# Tuning an antibody against a formate dehydrogenase

Our target is a formate dehydrogenase sequence, possibly only part of the enzyme, from unclassified Porticoccaceae: MSESKLQRLVDMINQIALNMSANGGEQMVADQVAQHLEKFWAPPMKALITQQPLGVDIGLTPIAQIAVQSLLKIQQAKLD

Our starting binder is an antibody Fv: VH: EVQLVQSGAEVKKPGASVKVSCKASGYTFTEYFIYWVRQAPGQGLEWIGEILPYFGQTNFNEKFKSRATLTVDTSTSTAYLELSSLRSEDTAVYYCARKLFKSYWGQGTLVTVSS VL: DIQMTQSPSSLSASVGDRVTITCKASQNIGSELAWFQQKPGKAPKGLIRSASTLLSGVPSRFSGSGSGTDFTLTISSLQPEDFATYYCQQGYTFPLTFGQGTKVEIK

Let's get to know the site. Binder residues carry H: or L: for the heavy or light chain, target residues have no prefix, and numbering is sequential along each chain. The structures and outcomes we discuss are all computed, with no binding experiment behind them.

The first and second heavy-chain loops cover a target helix bearing P43, P44, A47 and L48, and reach Q51 just beyond it. From the third loop, H:F101 lies against another helix, at L72, Q75, Q76 and L79. The light chain takes the target loop from P53 to V56.

We compare each variant with the parent sequence, meaning the best design so far.

## 1. H:L100P and L:G30R

Together, H:L100P and L:G30R seem to enhance predicted affinity. In CDR-H3, the leucine rests against Q51, whereas the proline meets L79, and neighbouring H:F101 lets go of L72 and Q75. In CDR-L1, a glycine with no lasting contact becomes an arginine that reaches L54. Proline may stiffen its loop, and arginine's long stem may cover the target leucine, but we cannot divide the credit. Both substitutions enter the parent sequence.

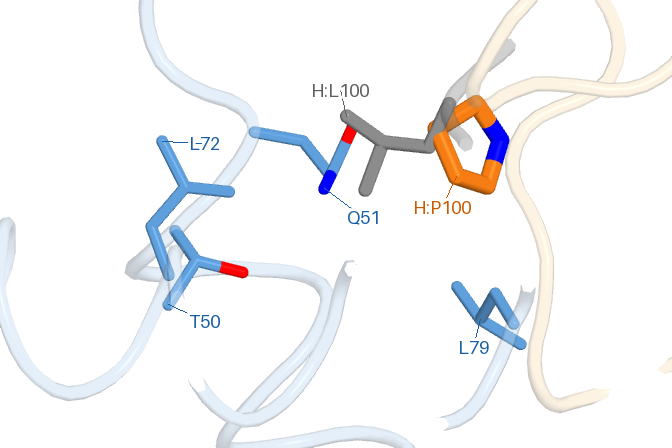
H:L100P beside target T50, Q51, L72 and L79, with the old side chain gray, the new one orange and target residues blue. Dashes in these pictures mark polar contacts in a single prediction; the discussion ignores those that don't recur across predictions.

## 2. H:F33L

In silico, H:F33L should lower affinity for the target. This CDR-H1 phenylalanine spans L48 and Q51, while leucine holds only Q51. Leucine is still hydrophobic, so what it lacks is probably the ring's reach and broad face. We keep the phenylalanine.

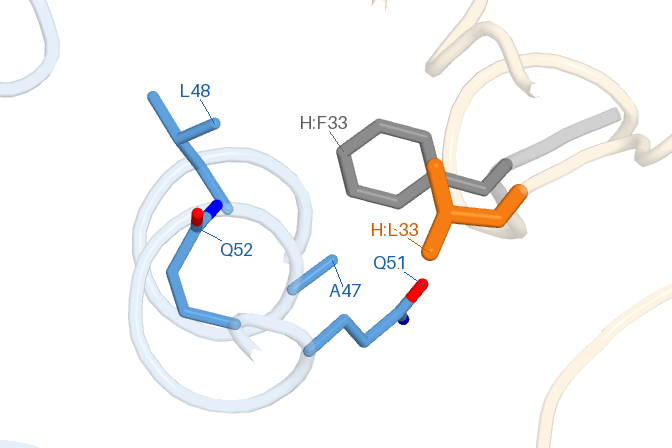
H:F33L with target A47, L48, Q51 and Q52.

## 3. H:Y54L, L:R30G and L:L96I

With H:Y54L, L:R30G and L:L96I installed, the antibody is predicted to prove a far inferior binder. In the parent sequence, H:Y54 in CDR-H2 lies on P44, L:R30 covers L54, and L:L96 in CDR-L3 only grazes P53. The variant cannot be placed reliably, so we have no new contacts to read. Removing a ring from a proline and a side chain from L54 could each be costly. None of these substitutions goes forward.

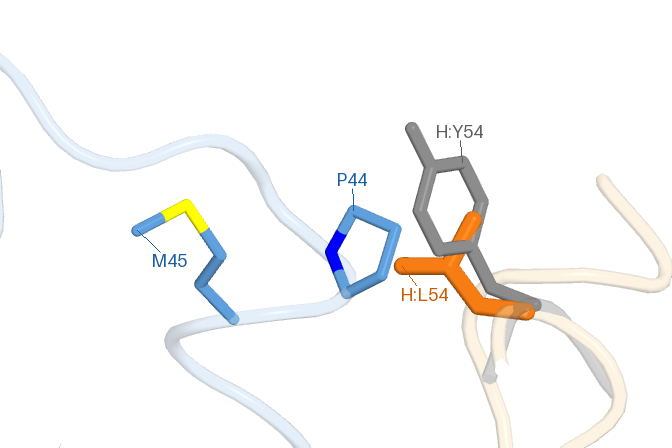
H:Y54L near target P44 and M45, with the variant overlaid on the earlier design's pose.

## 4. H:Q57V

H:Q57V seems to strengthen binding in the prediction. Glutamine and valine at this CDR-H2 position both touch S2 and L48, so the partners alone don't explain the gain. Perhaps a compact, nonpolar side chain suits L48 better than a flexible amide that gives up water without gaining a hydrogen bond to the target. H:V57 joins the parent sequence.

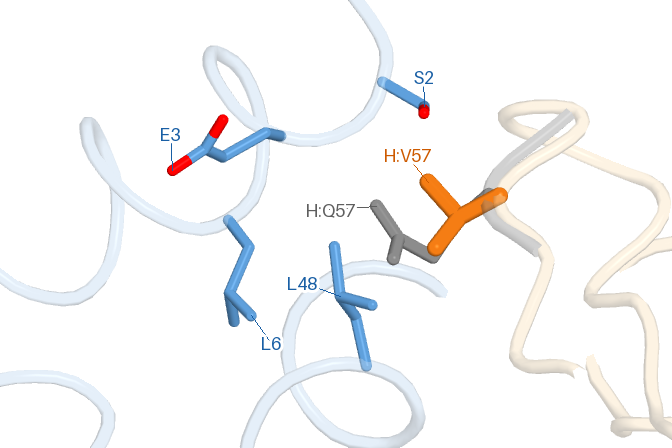
H:Q57V among target S2, E3, L6 and L48.

## 5. H:Y32T and H:F101W

In silico, H:Y32T with H:F101W should lower affinity sharply. Beforehand, H:Y32 in CDR-H1 leans on L79, and H:F101 touches Q76 and L79. Afterwards, the threonine hydrogen-bonds to Q51, and the tryptophan finds no stable partner. Notice that a variant can gain a hydrogen bond and still fare badly. Losing the aromatic cover on L79 is a plausible cause, though both substitutions contribute to that loss. The parent sequence stands.

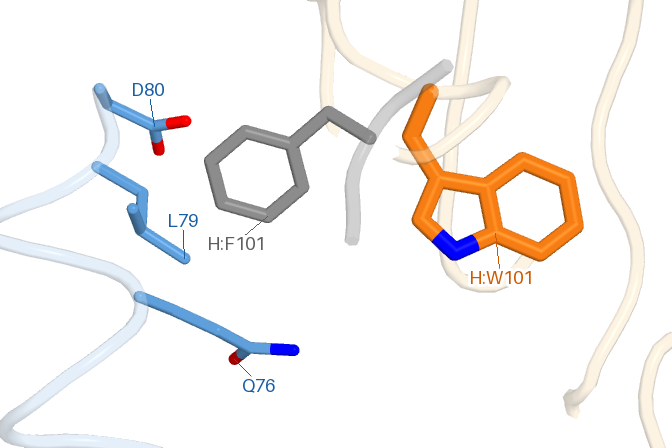
H:F101W with target Q76, L79 and D80.

## 6. H:E50S

With H:E50S installed, we expect an inferior binder. Neither glutamate nor serine at this CDR-H2 position stays in touch with the target, so the contacts give us no explanation. The glutamate might support the surrounding binder loops, and it stays.

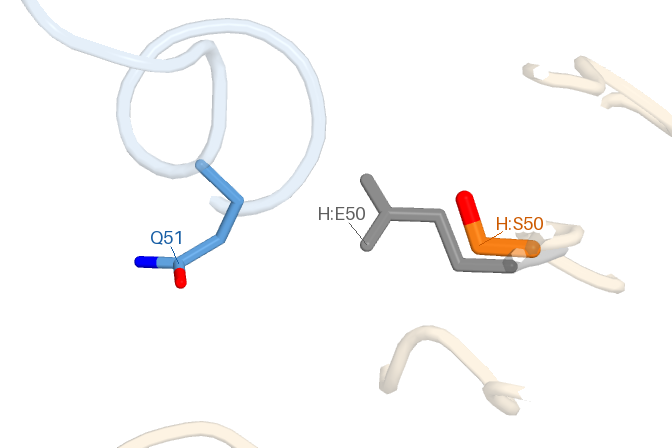
H:E50S shown with target Q51.

## 7. H:L52V, H:F101W and L:R49N

The combination of H:L52V, H:F101W and L:R49N seems to diminish predicted affinity greatly. In the parent sequence, H:L52 in CDR-H2 meets L48, and H:F101 meets Q76 and L79. The framework residue L:R49 lies against Q76, hydrogen-bonds to it and forms a salt bridge with D80.

No dependable complex emerges for the variant, so we can only reason from chemistry. Valine is shorter than leucine, tryptophan is bulkier than phenylalanine, and asparagine lacks arginine's reach and charge. Any of these could matter, and all are left behind.

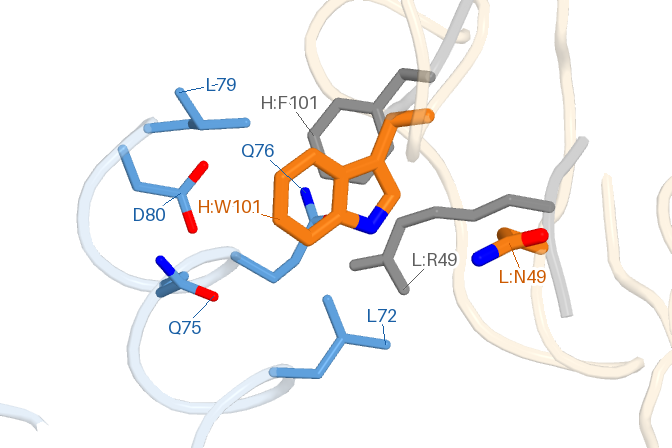
H:F101W and L:R49N with target L72, Q75, Q76, L79 and D80.

## 8. H:Y54R and L:R30V

By computation, H:Y54R with L:R30V should lower affinity substantially. The tyrosine on P44 gives way to a flexible, charged side chain, and the arginine on L54 to a short, branched one. The variant's position on the target is uncertain. Arginine may match the proline poorly, or valine may fall short of L54. We keep neither.

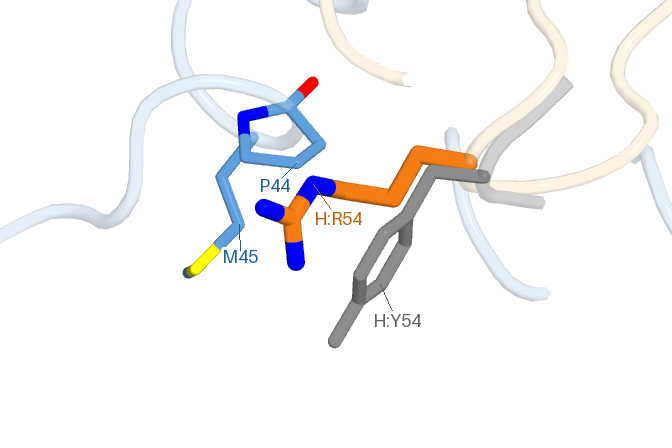
H:Y54R near target P44 and M45, with the variant superimposed on the earlier design's pose.

## 9. H:F33L

With H:F33L installed, now in a parent sequence carrying H:V57, the antibody is predicted to be a much poorer binder. Once again, leucine keeps Q51 and loses L48, and this time the penalty is larger. H:V57 also touches L48, but apparently cannot stand in for the ring. H:F33 remains.

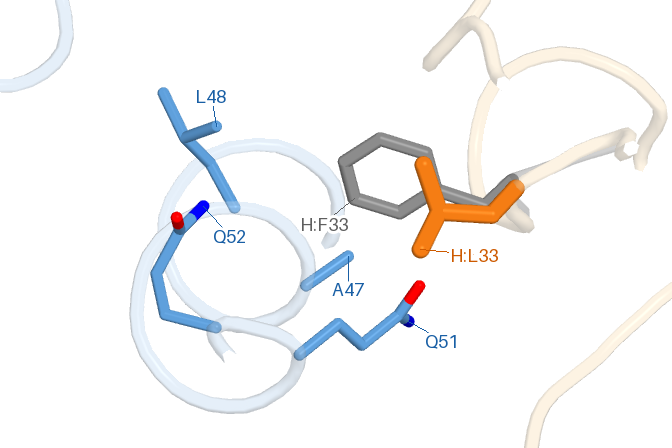
H:F33L beside target A47, L48, Q51 and Q52.

## 10. H:E31I and H:Y54R

H:E31I with H:Y54R seems to weaken modelled binding severely. In the parent sequence, H:E31 in CDR-H1 rests on P43 and P44, and H:Y54 shares P44, so both substitutions alter the cover over this end of the helix. The variant has no trustworthy placement. H:Y54R also appears in variant 8, which makes it a suspect, but neither variant isolates it. The parent sequence is unchanged.

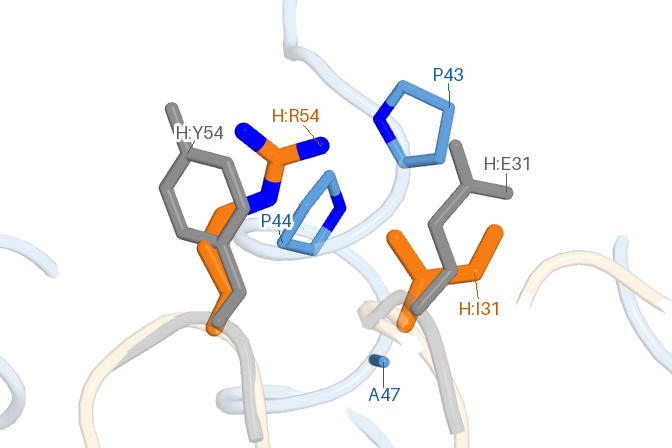
H:E31I and H:Y54R near target P43, P44 and A47, with the variant laid over the earlier design's pose.

## 11. L:R30W and L:Y92S

In silico, L:R30W with L:Y92S should reduce affinity by a wide margin. Both original residues touch L54. L:Y92, in CDR-L3, also lies against G55 and makes a backbone-to-backbone hydrogen bond with it. Serine could in principle keep that bond, but without a credible complex we cannot check. Losing the tyrosine ring may uncover the target loop, or tryptophan may crowd it. Both substitutions are dropped.

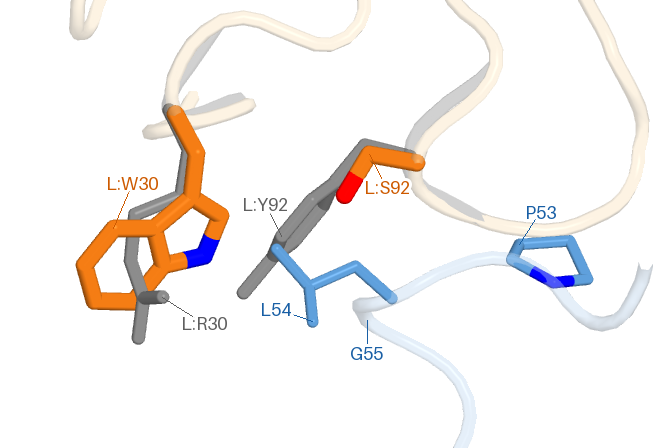
L:Y92S and L:R30W near target P53, L54 and G55, with the variant overlaid on the earlier design's pose.

## 12. L:E32Q

With L:E32Q installed, we expect a roughly equivalent binder. Glutamate and glutamine have nearly the same shape, and both lie against L54 from this CDR-L1 position. That suggests the negative charge matters little here. With no clear gain, the parent sequence retains L:E32.

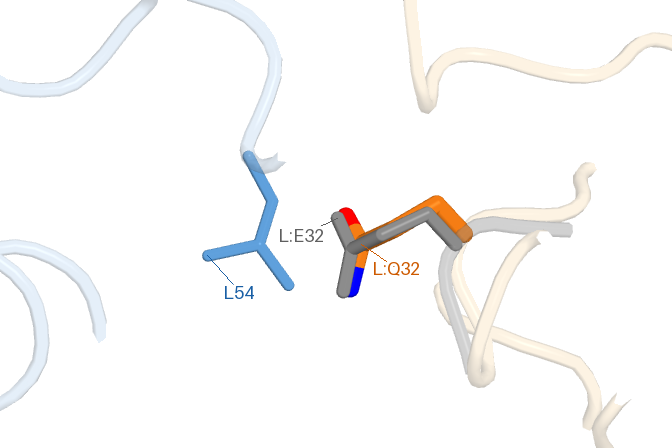
L:E32Q beside target L54.

## 13. H:Y54W

H:Y54W seems to diminish computed affinity drastically. Tyrosine sits on P44, while the tryptophan variant settles into no convincing arrangement with the target. Here we can assign the effect to a single substitution. Aromatic rings often stack well on proline, but being aromatic is apparently not enough: the larger indole may not fit, or the tyrosine hydroxyl may matter. H:Y54 stays.

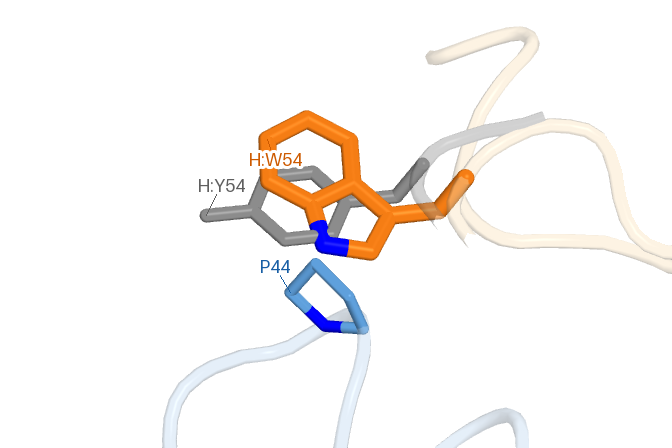
H:Y54W with target P44.

## 14. H:G56E, L:E32Q and L:G91Q

In silico, H:G56E, L:E32Q and L:G91Q together should raise affinity for the target. Locally, little changes. Position H:56 in CDR-H2 has no persistent contact before or after, and L:Q32 keeps L54. In CDR-L3, L:G91 brushes P53 and L54, while its replacement brushes only P53.

Elsewhere, though, H:F101 regains L72 and Q75, so the benefit may come indirectly, through how the loops sit. Since L:E32Q alone is about neutral, the gain probably needs at least one of its companions. All three enter the parent sequence.

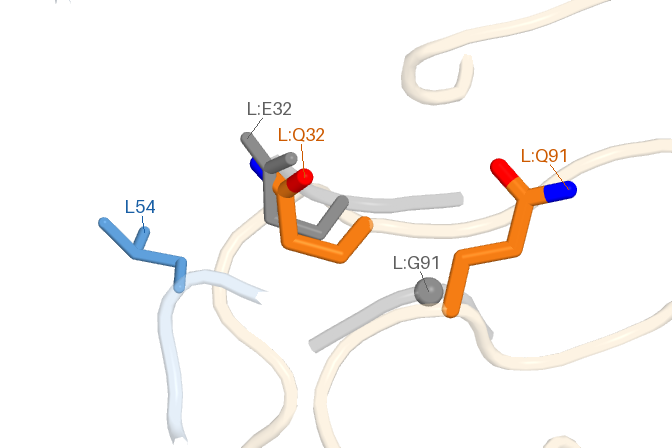
L:E32Q and L:G91Q with target L54.

## 15. H:Y54F, L:Q32D and L:Q91S

With H:Y54F, L:Q32D and L:Q91S installed, the prediction is a far inferior binder. Phenylalanine still lies on P44, and serine skims P53 as glutamine does, but the shorter aspartate now hardly reaches L54. Over in CDR-H3, H:P100 loses Q51, its partner in the parent sequence, and H:F101 loses L72 and Q75. Smaller light-chain side chains may let that loop shift, although we cannot rule out the missing tyrosine hydroxyl. None of the three is kept.

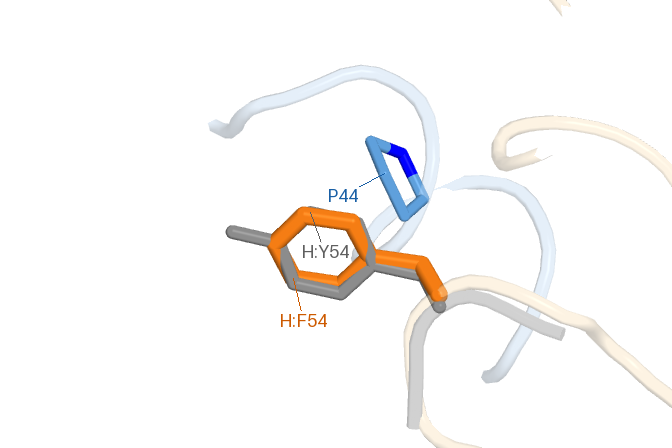
H:Y54F beside target P44.

## The resulting design

Our best design is variant 14, which carries H:G56E, H:Q57V, H:L100P, L:G30R, L:E32Q and L:G91Q. It is predicted to bind far better than the starting antibody, and its interface is modelled with confidence.

Here is its sequence: VH: EVQLVQSGAEVKKPGASVKVSCKASGYTFTEYFIYWVRQAPGQGLEWIGEILPYFEVTNFNEKFKSRATLTVDTSTSTAYLELSSLRSEDTAVYYCARKPFKSYWGQGTLVTVSS VL: DIQMTQSPSSLSASVGDRVTITCKASQNIRSQLAWFQQKPGKAPKGLIRSASTLLSGVPSRFSGSGSGTDFTLTISSLQPEDFATYYCQQQYTFPLTFGQGTKVEIK

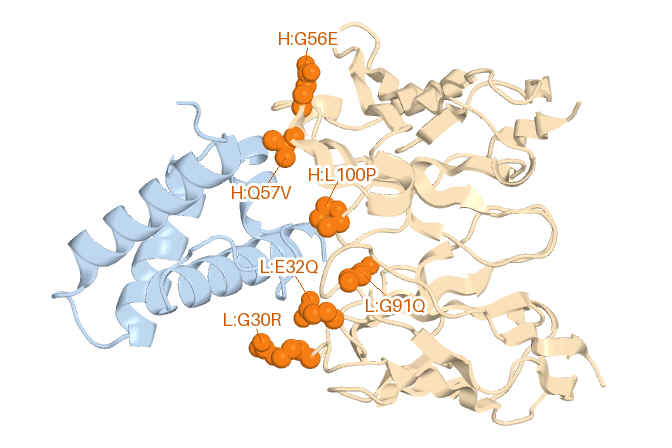
The whole final complex, with the target pale blue, the binder pale orange and side chains that differ from the start as orange spheres.

## What this target wants from a binder

Along the helix from P43 to L48, the predictions favor a largely nonpolar surface of well-fitted side chains. That means phenylalanine at H:33 across L48 and Q51, tyrosine at H:54 on P44, and compact valine at H:57 against L48, each preference backed by a single substitution. H:E31, H:L52 and H:F55 complete this patch.

From L72 to D80, they favor phenylalanine at H:101 along the helix, with the long, positive L:R49 reaching Q76 and D80. On the loop from P53 to V56, they favor side chains long enough to meet L54 at L:30 and L:32, alongside the aromatic L:Y92 and L:F94 and the backbone hydrogen bond to G55. These preferences are less certain, because they rest on contacts and grouped substitutions.

The predictions argue against leucine at H:33, tryptophan at H:54 and serine at H:50, and that last case shows that a residue without a steady contact can still matter. They also advise caution with tryptophan at H:101 and with any replacement of H:Y54, since every variant carrying either fares far worse.